The starting design was a 94-residue minibinder modelled against a ChsH2 C-terminal OB-fold domain-containing protein from Actinomycetes.

Target sequence: MNVQPVARDTATAAFFAGTARGVFLLRRSARSGEIVPPSAVQDSVGNTDLDWVEASGRGRVVSWAFVPQRAADSDTPLELTIGVVELDEGPWWWTQLIDVDRDNIVEGLRVRAVFTKSGPAETDEYVPVFAPDEPLSAAASNTVSVAS

Starting binder sequence: HYFEIYLEAESPDGEHVEKRYIIPDEDDDVELSLDVVMEIIMELMKEVMGFDFEPPFPSSFEIPFDDDDDDEEVFEWDWHFRGYTIRVIIRRRR

Modelled complex:
């Protein structure tokens, strides 16, 4: 897992309390019902009364890239898979993708959050990264149903 | 001393789109993050696709340029978005 260590601040403390429990928290406007990202201070029309709500942690891949990485002290080339997930609740989430490769990633691939420790320190927060939301078989390829 | 970000995409109807961005780095203290690059890509896609979308929640991924590298580094990759392939080329010049 190739994430950077993350520490919470006042604005993100609730979100990271959630990830430590394996819960994906988002914010919901009390007035409009709109779901917005954890860092938002208002909904799309300016309402600021936002409540924390549990989200599914599921979504679909909207975009992706395989980004080359240079290890500071390693001769092994690395490739970071990153992308944007459209969460089922609406917000788009920029994230690392795991357990995907060029053979199985497509737009619309169903994914779910996996909460991973961002570093070795006890104070390093858990962050979501996303993996395919396939059922139990680890060897099964994703099959996308196509409507003609 | 600057970063040059070059983006190249082909629209679904075959039109070629290019964008070039210069980010000054006079004091050699700018660290270019994937968050910045992602925002630029999303702005290009708004322009090409003609719609707005929310920016993603930021992440702390960095482009791994060395502090004491010599005169130029180039990183490049493809970004896949709704049938587009966007070629991303980032040059760091000192």
């Amino acid at each position: 897992m190739n994430v950077q260590p993350v520490a919470r601040d006042t604005a993100t403390a609730a979100f990271f309390a959630g990830t430590a429990r394996g819960v994906f928290l988002l914010r919901r406007s009390a007035r409009s019902g709109e779901i917005v990202p954890p860092s938002a201070v208002q909904d799309s029309v300016g309402n600021t009364d936002l409540d924390w709500v549990e989200a599914s942690g599921r979504g679909r891949v909207v975009s992706w890239a395989f980004v080359p990485q240079r290890a500071a002290d390693s001769d092994t080339p690395l490739e970071l898979t990153i992308g944007v997930v459209e969460l089922d609740e609406g917000p788009w989430w920029w994230t690392q993708l795991i357990d995907v490769d060029r053979d199985n990633i497509v737009e619309g691939l169903r994914v779910r959050a996996v909460f991973t420790k961002s570093g070795p320190a006890e104070t390093d927060e858990y962050v979501p990264v996303f993996a395919p939301d396939e059922p139990l078989s680890a060897a099964a390829s994703n099959t996308v149903s196509v409507a003609s | 001393h600057y970063f040059e970000i070059y983006l190249e995409a082909e629209s679904p109807d075959g039109e070629h789109v290019e964008k070039r961005y210069i980010i000054p780095d006079e004091d050699d203290d700018v660290e270019l993050s994937l968050d910045v690059v992602m925002e630029i890509i999303m702005e290009l896609m708004k322009e090409v696709m003609g719609f707005d979308f929310e920016p993603p929640f930021p992440s702390s991924f960095e482009i791994p340029f060395d502090d004491d590298d010599d005169d130029e580094e180039v990183f490049e990759w493809d970004w896949h978005f709704r049938g587009y392939t966007i070629r991303v080329i980032i040059r760091r010049r000192r």

The binder's first helix lay against target Ile82, Val84, Trp92 and Trp94. A long loop crossed target Trp92, Trp93 and Trp94, and the third strand paired with the target backbone at Trp64. All structures and binding effects described here, however plausible, were predicted rather than measured. Each set of binder substitutions was compared with the baseline, the best design up to that point.

## Design 1

Trp79→Ile + His80→Val altered the third strand. Trp79 had hydrogen-bonded to target Ser63 and touched Trp64, Ala65 and Ile82, while His80 paired with the Trp64 backbone. The design ranked worse. No reliable pose emerged, leaving the cause uncertain.

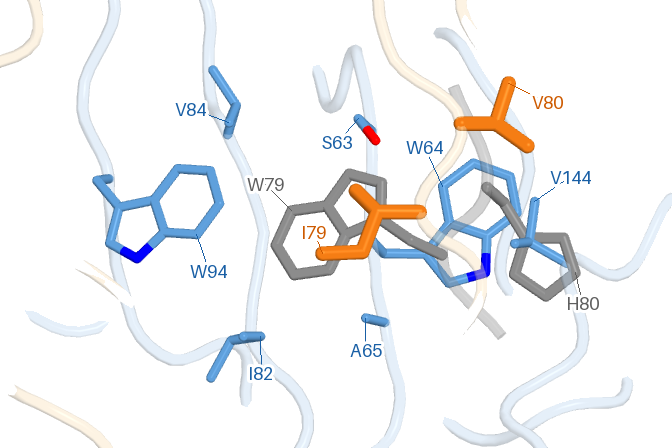
Trp79→Ile + His80→Val near target Ser63, Trp64 and Ala65, with old side chains gray, new ones orange and target residues blue. Only one of the repeated predictions is pictured each time, with dashes for its possible hydrogen bonds; only those that persist from model to model count as bonds in the text.

## Design 2

Phe53→Pro + Phe75→Tyr replaced a loop residue resting on target Trp92 and a strand residue grazing target Pro68. The ranking barely moved. Pro53 met target Trp94 and Tyr75 settled against Pro68, but gains and losses elsewhere may have cancelled out.

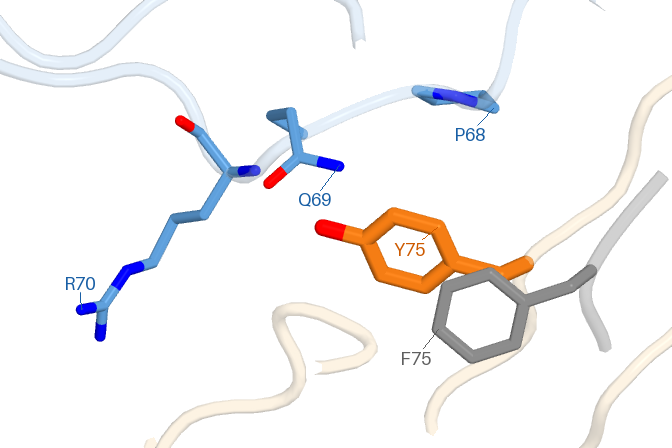
Phe75→Tyr beside target Pro68, Gln69 and Arg70.

## Design 3

Phe57→Met + Trp79→Val removed two aromatic side chains, one in the loop against target Pro38, Ser39 and Trp93, the other in the strand by target Ser63 and Ala65. This pair ranked worse. The binder could not be placed confidently, so contacts offered no explanation.

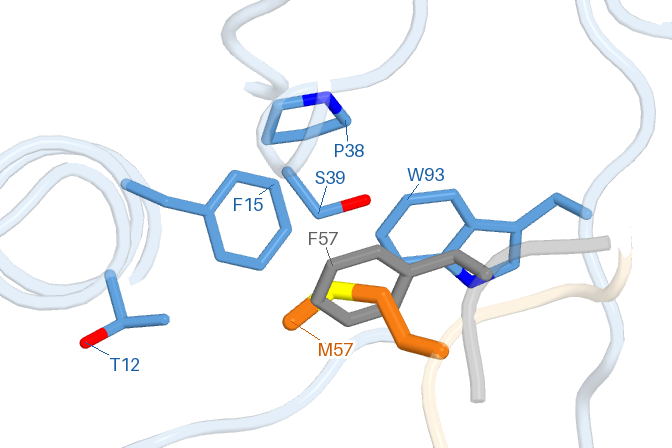
Phe57→Met near target Pro38, Ser39 and Trp93.

## Design 4

In Phe61→Gln + Glu76→Gln, the loop phenylalanine had nestled among target Val3, Leu80, Trp94 and Gln96, whereas the strand glutamate scarcely reached target Pro68. The result ranked worse. Losing a ring from a largely nonpolar site was a possible cause, though no dependable pose supported this.

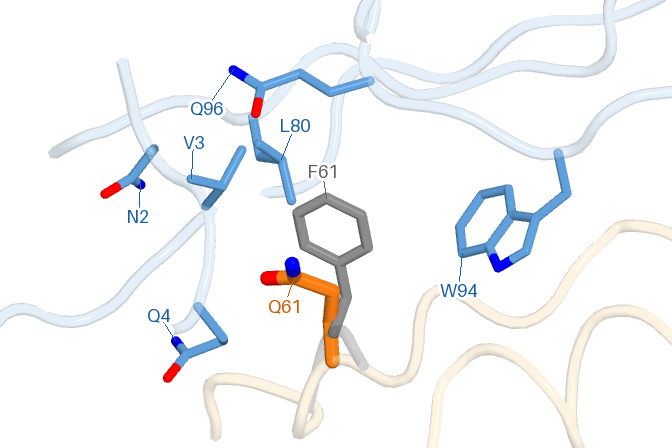
Phe61→Gln, laid onto the earlier pose, among target Val3, Leu80, Trp94 and Gln96.

## Design 5

Phe53→Lys + Pro56→Glu changed the loop where Phe53 touched target Trp92 and Pro56 touched target Trp93 and Trp94. The design ranked far better and became the baseline.

Lys53 kept the Trp92 contact and hydrogen-bonded to the backbone of target Gly90. Glu56 hydrogen-bonded to target Ser39, and its backbone paired with those of Trp92 and Trp94. Proline lacks an amide hydrogen, so replacing it probably enabled this strand-like pairing, although neither substitution was tested alone.

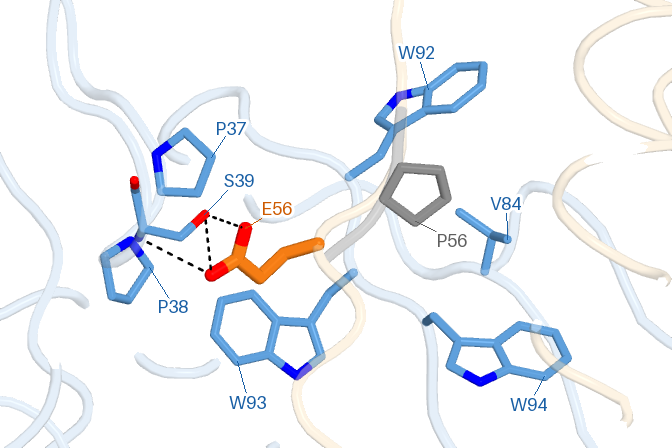
Pro56→Glu with target Ser39, Trp92, Trp93 and Trp94.

## Design 6

Leu34→Phe + Ser60→Ala changed a helix residue touching target Val67 and a loop residue that lay against target Gln4 and paired with its backbone. It ranked far worse. Phe34 met target Ile82 instead, Ala60 kept only the backbone bond, and binder Glu73 lost its salt bridge to target Arg70. The bulkier ring may have shifted the binder, but either substitution could have contributed.

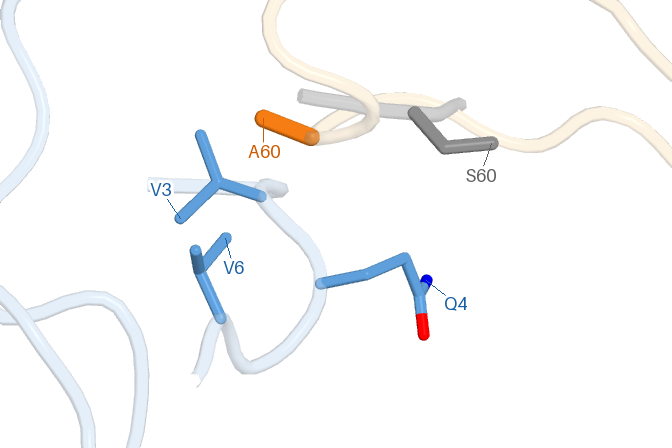
Ser60→Ala beside target Val3, Gln4 and Val6.

## Design 7

Lys53→Gln + Phe57→Met replaced the loop lysine contacting target Gly90, Pro91 and Trp92, and the phenylalanine now on target Trp94. The ranking was essentially unchanged. Gln53 stayed on Trp92 and Met57 on Trp94, suggesting that the lost Gly90 hydrogen bond was dispensable.

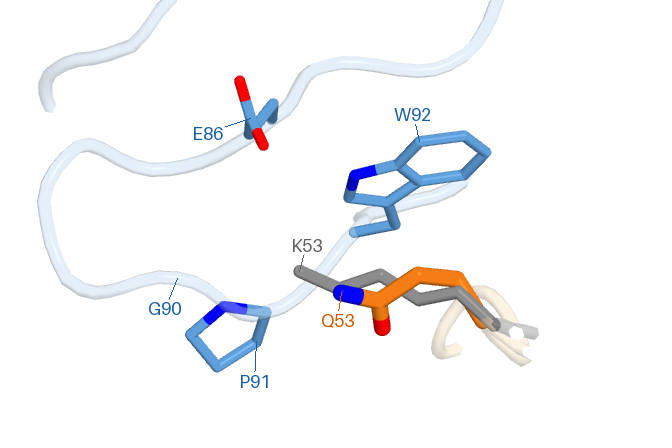
Lys53→Gln near target Glu86, Gly90 and Trp92.

## Design 8

Ser60→Gln + His80→Gln involved two residues paired with the target backbone, at Gln4 and Trp64 respectively. The design ranked worse. Gln80 preserved its pairing, but Gln60 made no lasting contact and binder Glu62 also left Gln4. Loosening of this loop segment was the likelier cause.

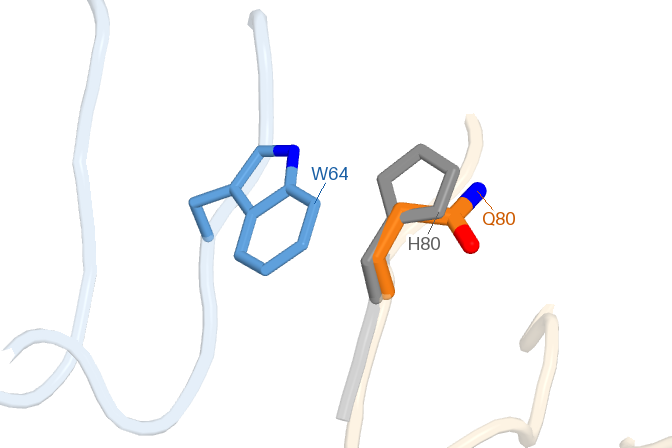
His80→Gln against target Trp64.

## Design 9

Glu56→Pro + Phe81→Met restored proline where the loop bonded to target Ser39, Trp92 and Trp94, and replaced a strand ring touching target Val62, Ser63 and Trp92. It ranked worse than the baseline. Met81 retained the Ser63 and Trp92 contacts, whereas Pro56 touched target Val84 and Trp94 without hydrogen bonds. This fitted the idea that backbone pairing at position 56 mattered.

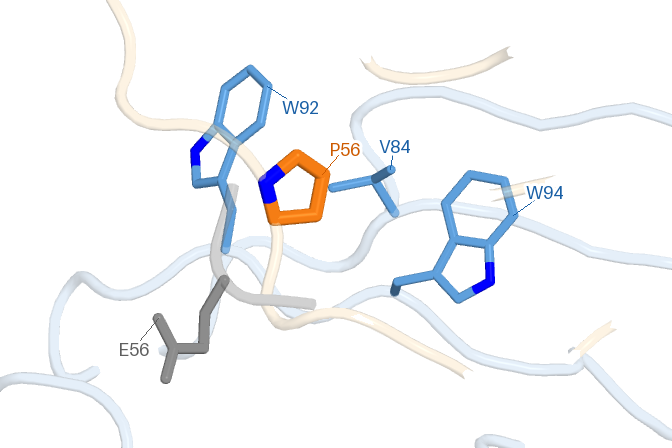
Glu56→Pro near target Val84, Trp92 and Trp94, with the old binder laid onto the new pose.

## Design 10

Phe57→Met + Pro58→Ile changed adjacent loop residues lying on target Trp94 and Trp93, respectively. The pair ranked better and was carried forward. Met57 remained on Trp94, while Ile58 kept Trp93 and also reached target Phe15 and Phe16. Fuller coverage of this aromatic patch by a branched, nonpolar side chain plausibly helped, though its effect was not isolated.

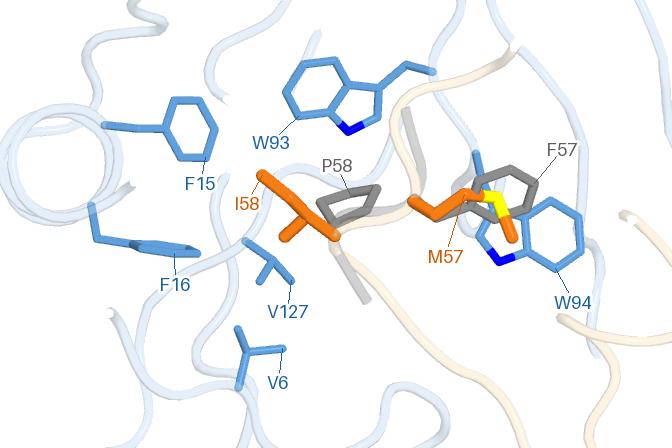
Phe57→Met + Pro58→Ile among target Phe15, Phe16, Trp93 and Trp94.

## Design 11

Leu34→Lys + Glu62→Leu exchanged the helix leucine, now against target Val67, Ile82 and Trp94, and a loop glutamate touching target Gln4. This combination ranked far worse. Leu62 still touched Gln4, but Lys34 found no stable partner, and hydrogen bonds to Trp94 and Gln4 disappeared. A charged side chain was probably ill suited to the leucine's hydrophobic site.

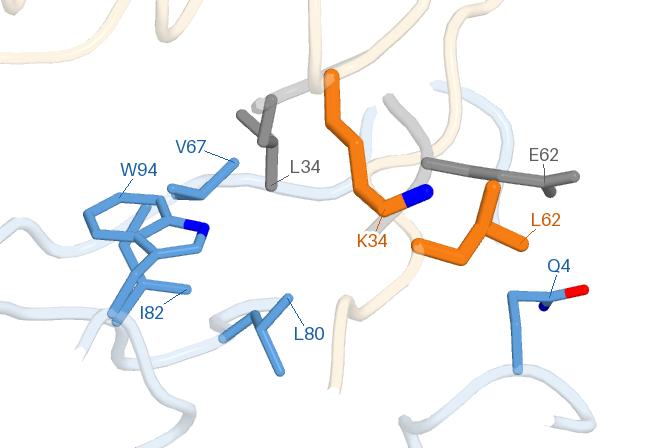
Leu34→Lys + Glu62→Leu with target Gln4, Val67, Ile82 and Trp94.

## Design 12

Ser60→Lys + Pro64→Glu altered loop residues contacting target Gln4 and Gln69, respectively. The design ranked level with the baseline. Glu64 only brushed target Arg70, and Lys60 maintained the backbone bond to Gln4, suggesting that serine itself was not required.

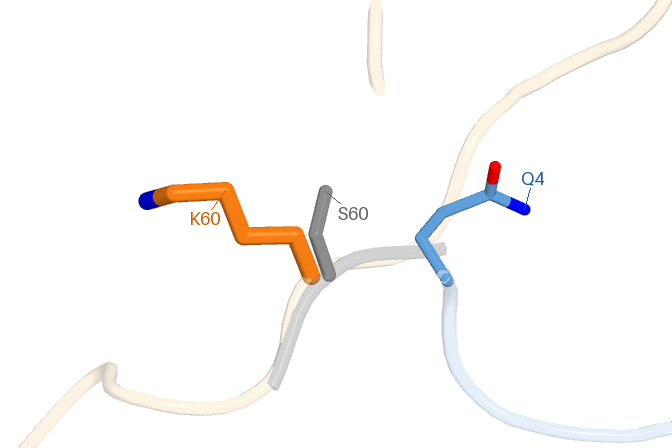
Ser60→Lys beside target Gln4.

## Design 13

Phe61→Trp + Pro64→Glu enlarged the ring surrounded by target Val3, Leu80, Ile82 and Trp94, and again replaced the proline on target Gln69. No clear change in rank followed. Trp61 touched the same residues as phenylalanine, so the site apparently accepted either ring. Glu64 made no persistent contact.

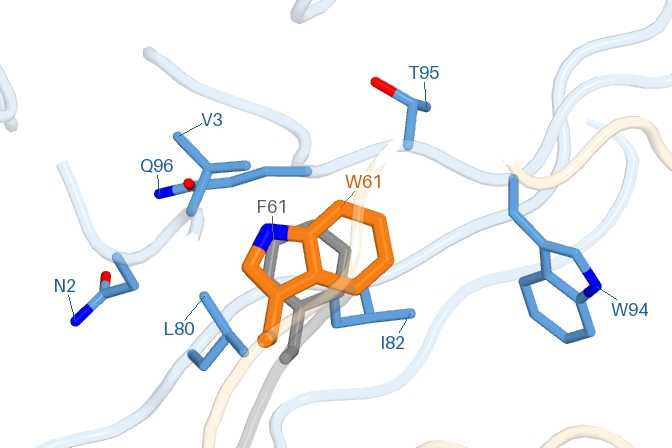
Phe61→Trp among target Val3, Leu80, Ile82 and Trp94.

## Design 14

Glu56→Val + Arg82→Lys replaced the glutamate hydrogen-bonded to target Ser39 and a loop arginine salt-bridged to target Glu107. It ranked about the same. Lys82 preserved the salt bridge, and Val56 lost the Ser39 bond but still paired with target Trp92 and Trp94. Position 56 therefore seemed to depend more on its backbone than on a carboxylate.

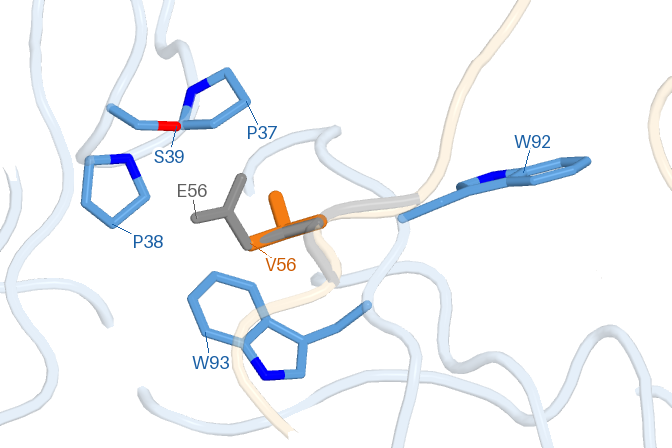
Glu56→Val near target Pro37, Ser39, Trp92 and Trp93.

## Design 15

Pro64→Glu + Trp79→Val replaced the proline on target Gln69 and the tryptophan that hydrogen-bonded to target Ser63 and touched Ala65, Ile82 and Trp94. Ranking better, this design became the baseline.

Glu64 lay against target Arg70, Val79 touched only Ala65, and binder Ile58 gained target Pro38. Valine favors strands and glutamate suits a basic neighbor, but the contacts did not clearly explain the gain. Both substitutions had appeared in pairs that brought no improvement, so their effects probably depended on the surrounding sequence.

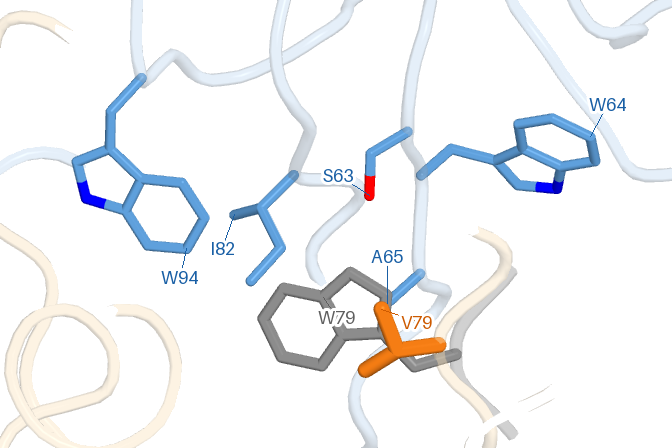
Trp79→Val near target Ser63, Ala65, Ile82 and Trp94.

## Design 16

Asp71→Glu + Trp77→Phe changed a loop residue with no regular target contact and a strand residue lying on target Val67 and Pro68. The ranking held steady. Glu71 remained unengaged, while Phe77 covered target Ala65 and Val67, apparently an adequate replacement for the larger ring.

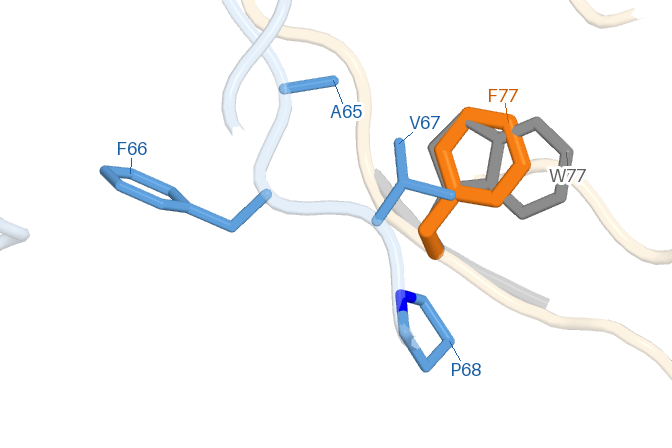
Trp77→Phe beside target Ala65, Val67 and Pro68.

## Design 17

Phe61→Trp + Phe81→Met altered the loop ring among target Val3, Leu80 and Trp94, and the strand ring on target Ser63 and Trp92. It ranked on a par with the baseline. Trp61 reproduced the earlier contacts and Met81 kept only Ser63, suggesting that position 81 did not need a ring.

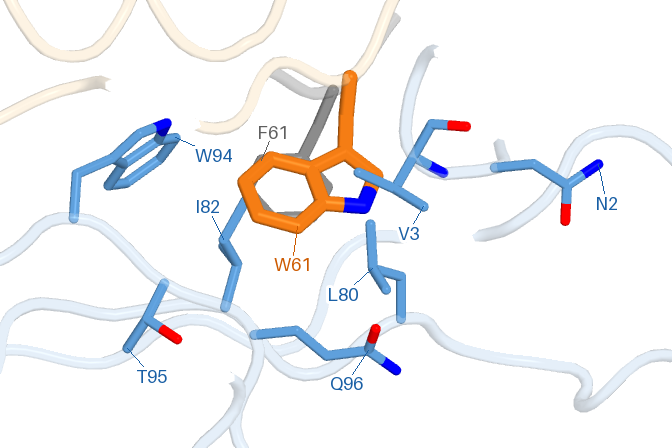
Phe61→Trp with target Val3, Leu80, Trp94 and Gln96.

## Final design and target preferences

Design 15 was the best overall and ranked far better than the start. It carried Phe53→Lys + Pro56→Glu + Phe57→Met + Pro58→Ile + Pro64→Glu + Trp79→Val, and its interface was predicted with confidence.

Final binder sequence: HYFEIYLEAESPDGEHVEKRYIIPDEDDDVELSLDVVMEIIMELMKEVMGFDKEPEMISSFEIEFDDDDDDEEVFEWDVHFRGYTIRVIIRRRR

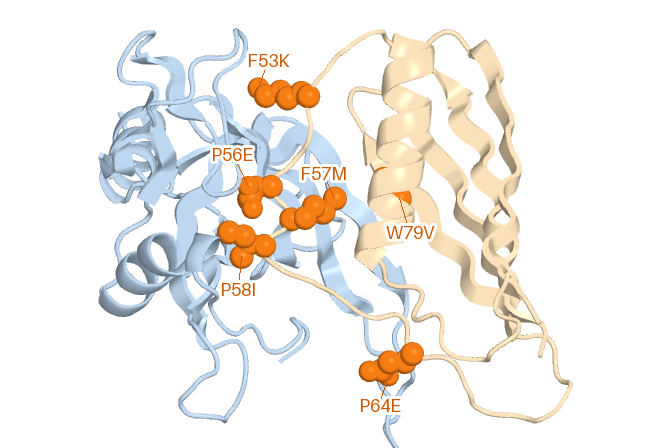
The final complex, with the target pale blue, the binder pale orange and side chains differing from the start as orange spheres.

Because substitutions came in pairs, preferences at single positions remained inferences. The predictions chiefly favored a binder loop that paired with the backbone of target Trp92 and Trp94 and covered the nearby hydrophobic surface. Glutamate or valine served at binder position 56, isoleucine at 58 reached target Phe15 and Phe16, and phenylalanine or tryptophan fitted at 61. In the helix, leucine at 34 suited target Val67 and Ile82. The strand paired with target Trp64 through position 80, with an aromatic residue at 77 and, once the loop had been remodelled, valine at 79. Binder positions 53, 57, 81 and 82 tolerated some variation.

The predictions disfavored designs with proline at 56, lysine or phenylalanine at 34, or glutamine at 61, and those in which position 60 lost its backbone bond to target Gln4.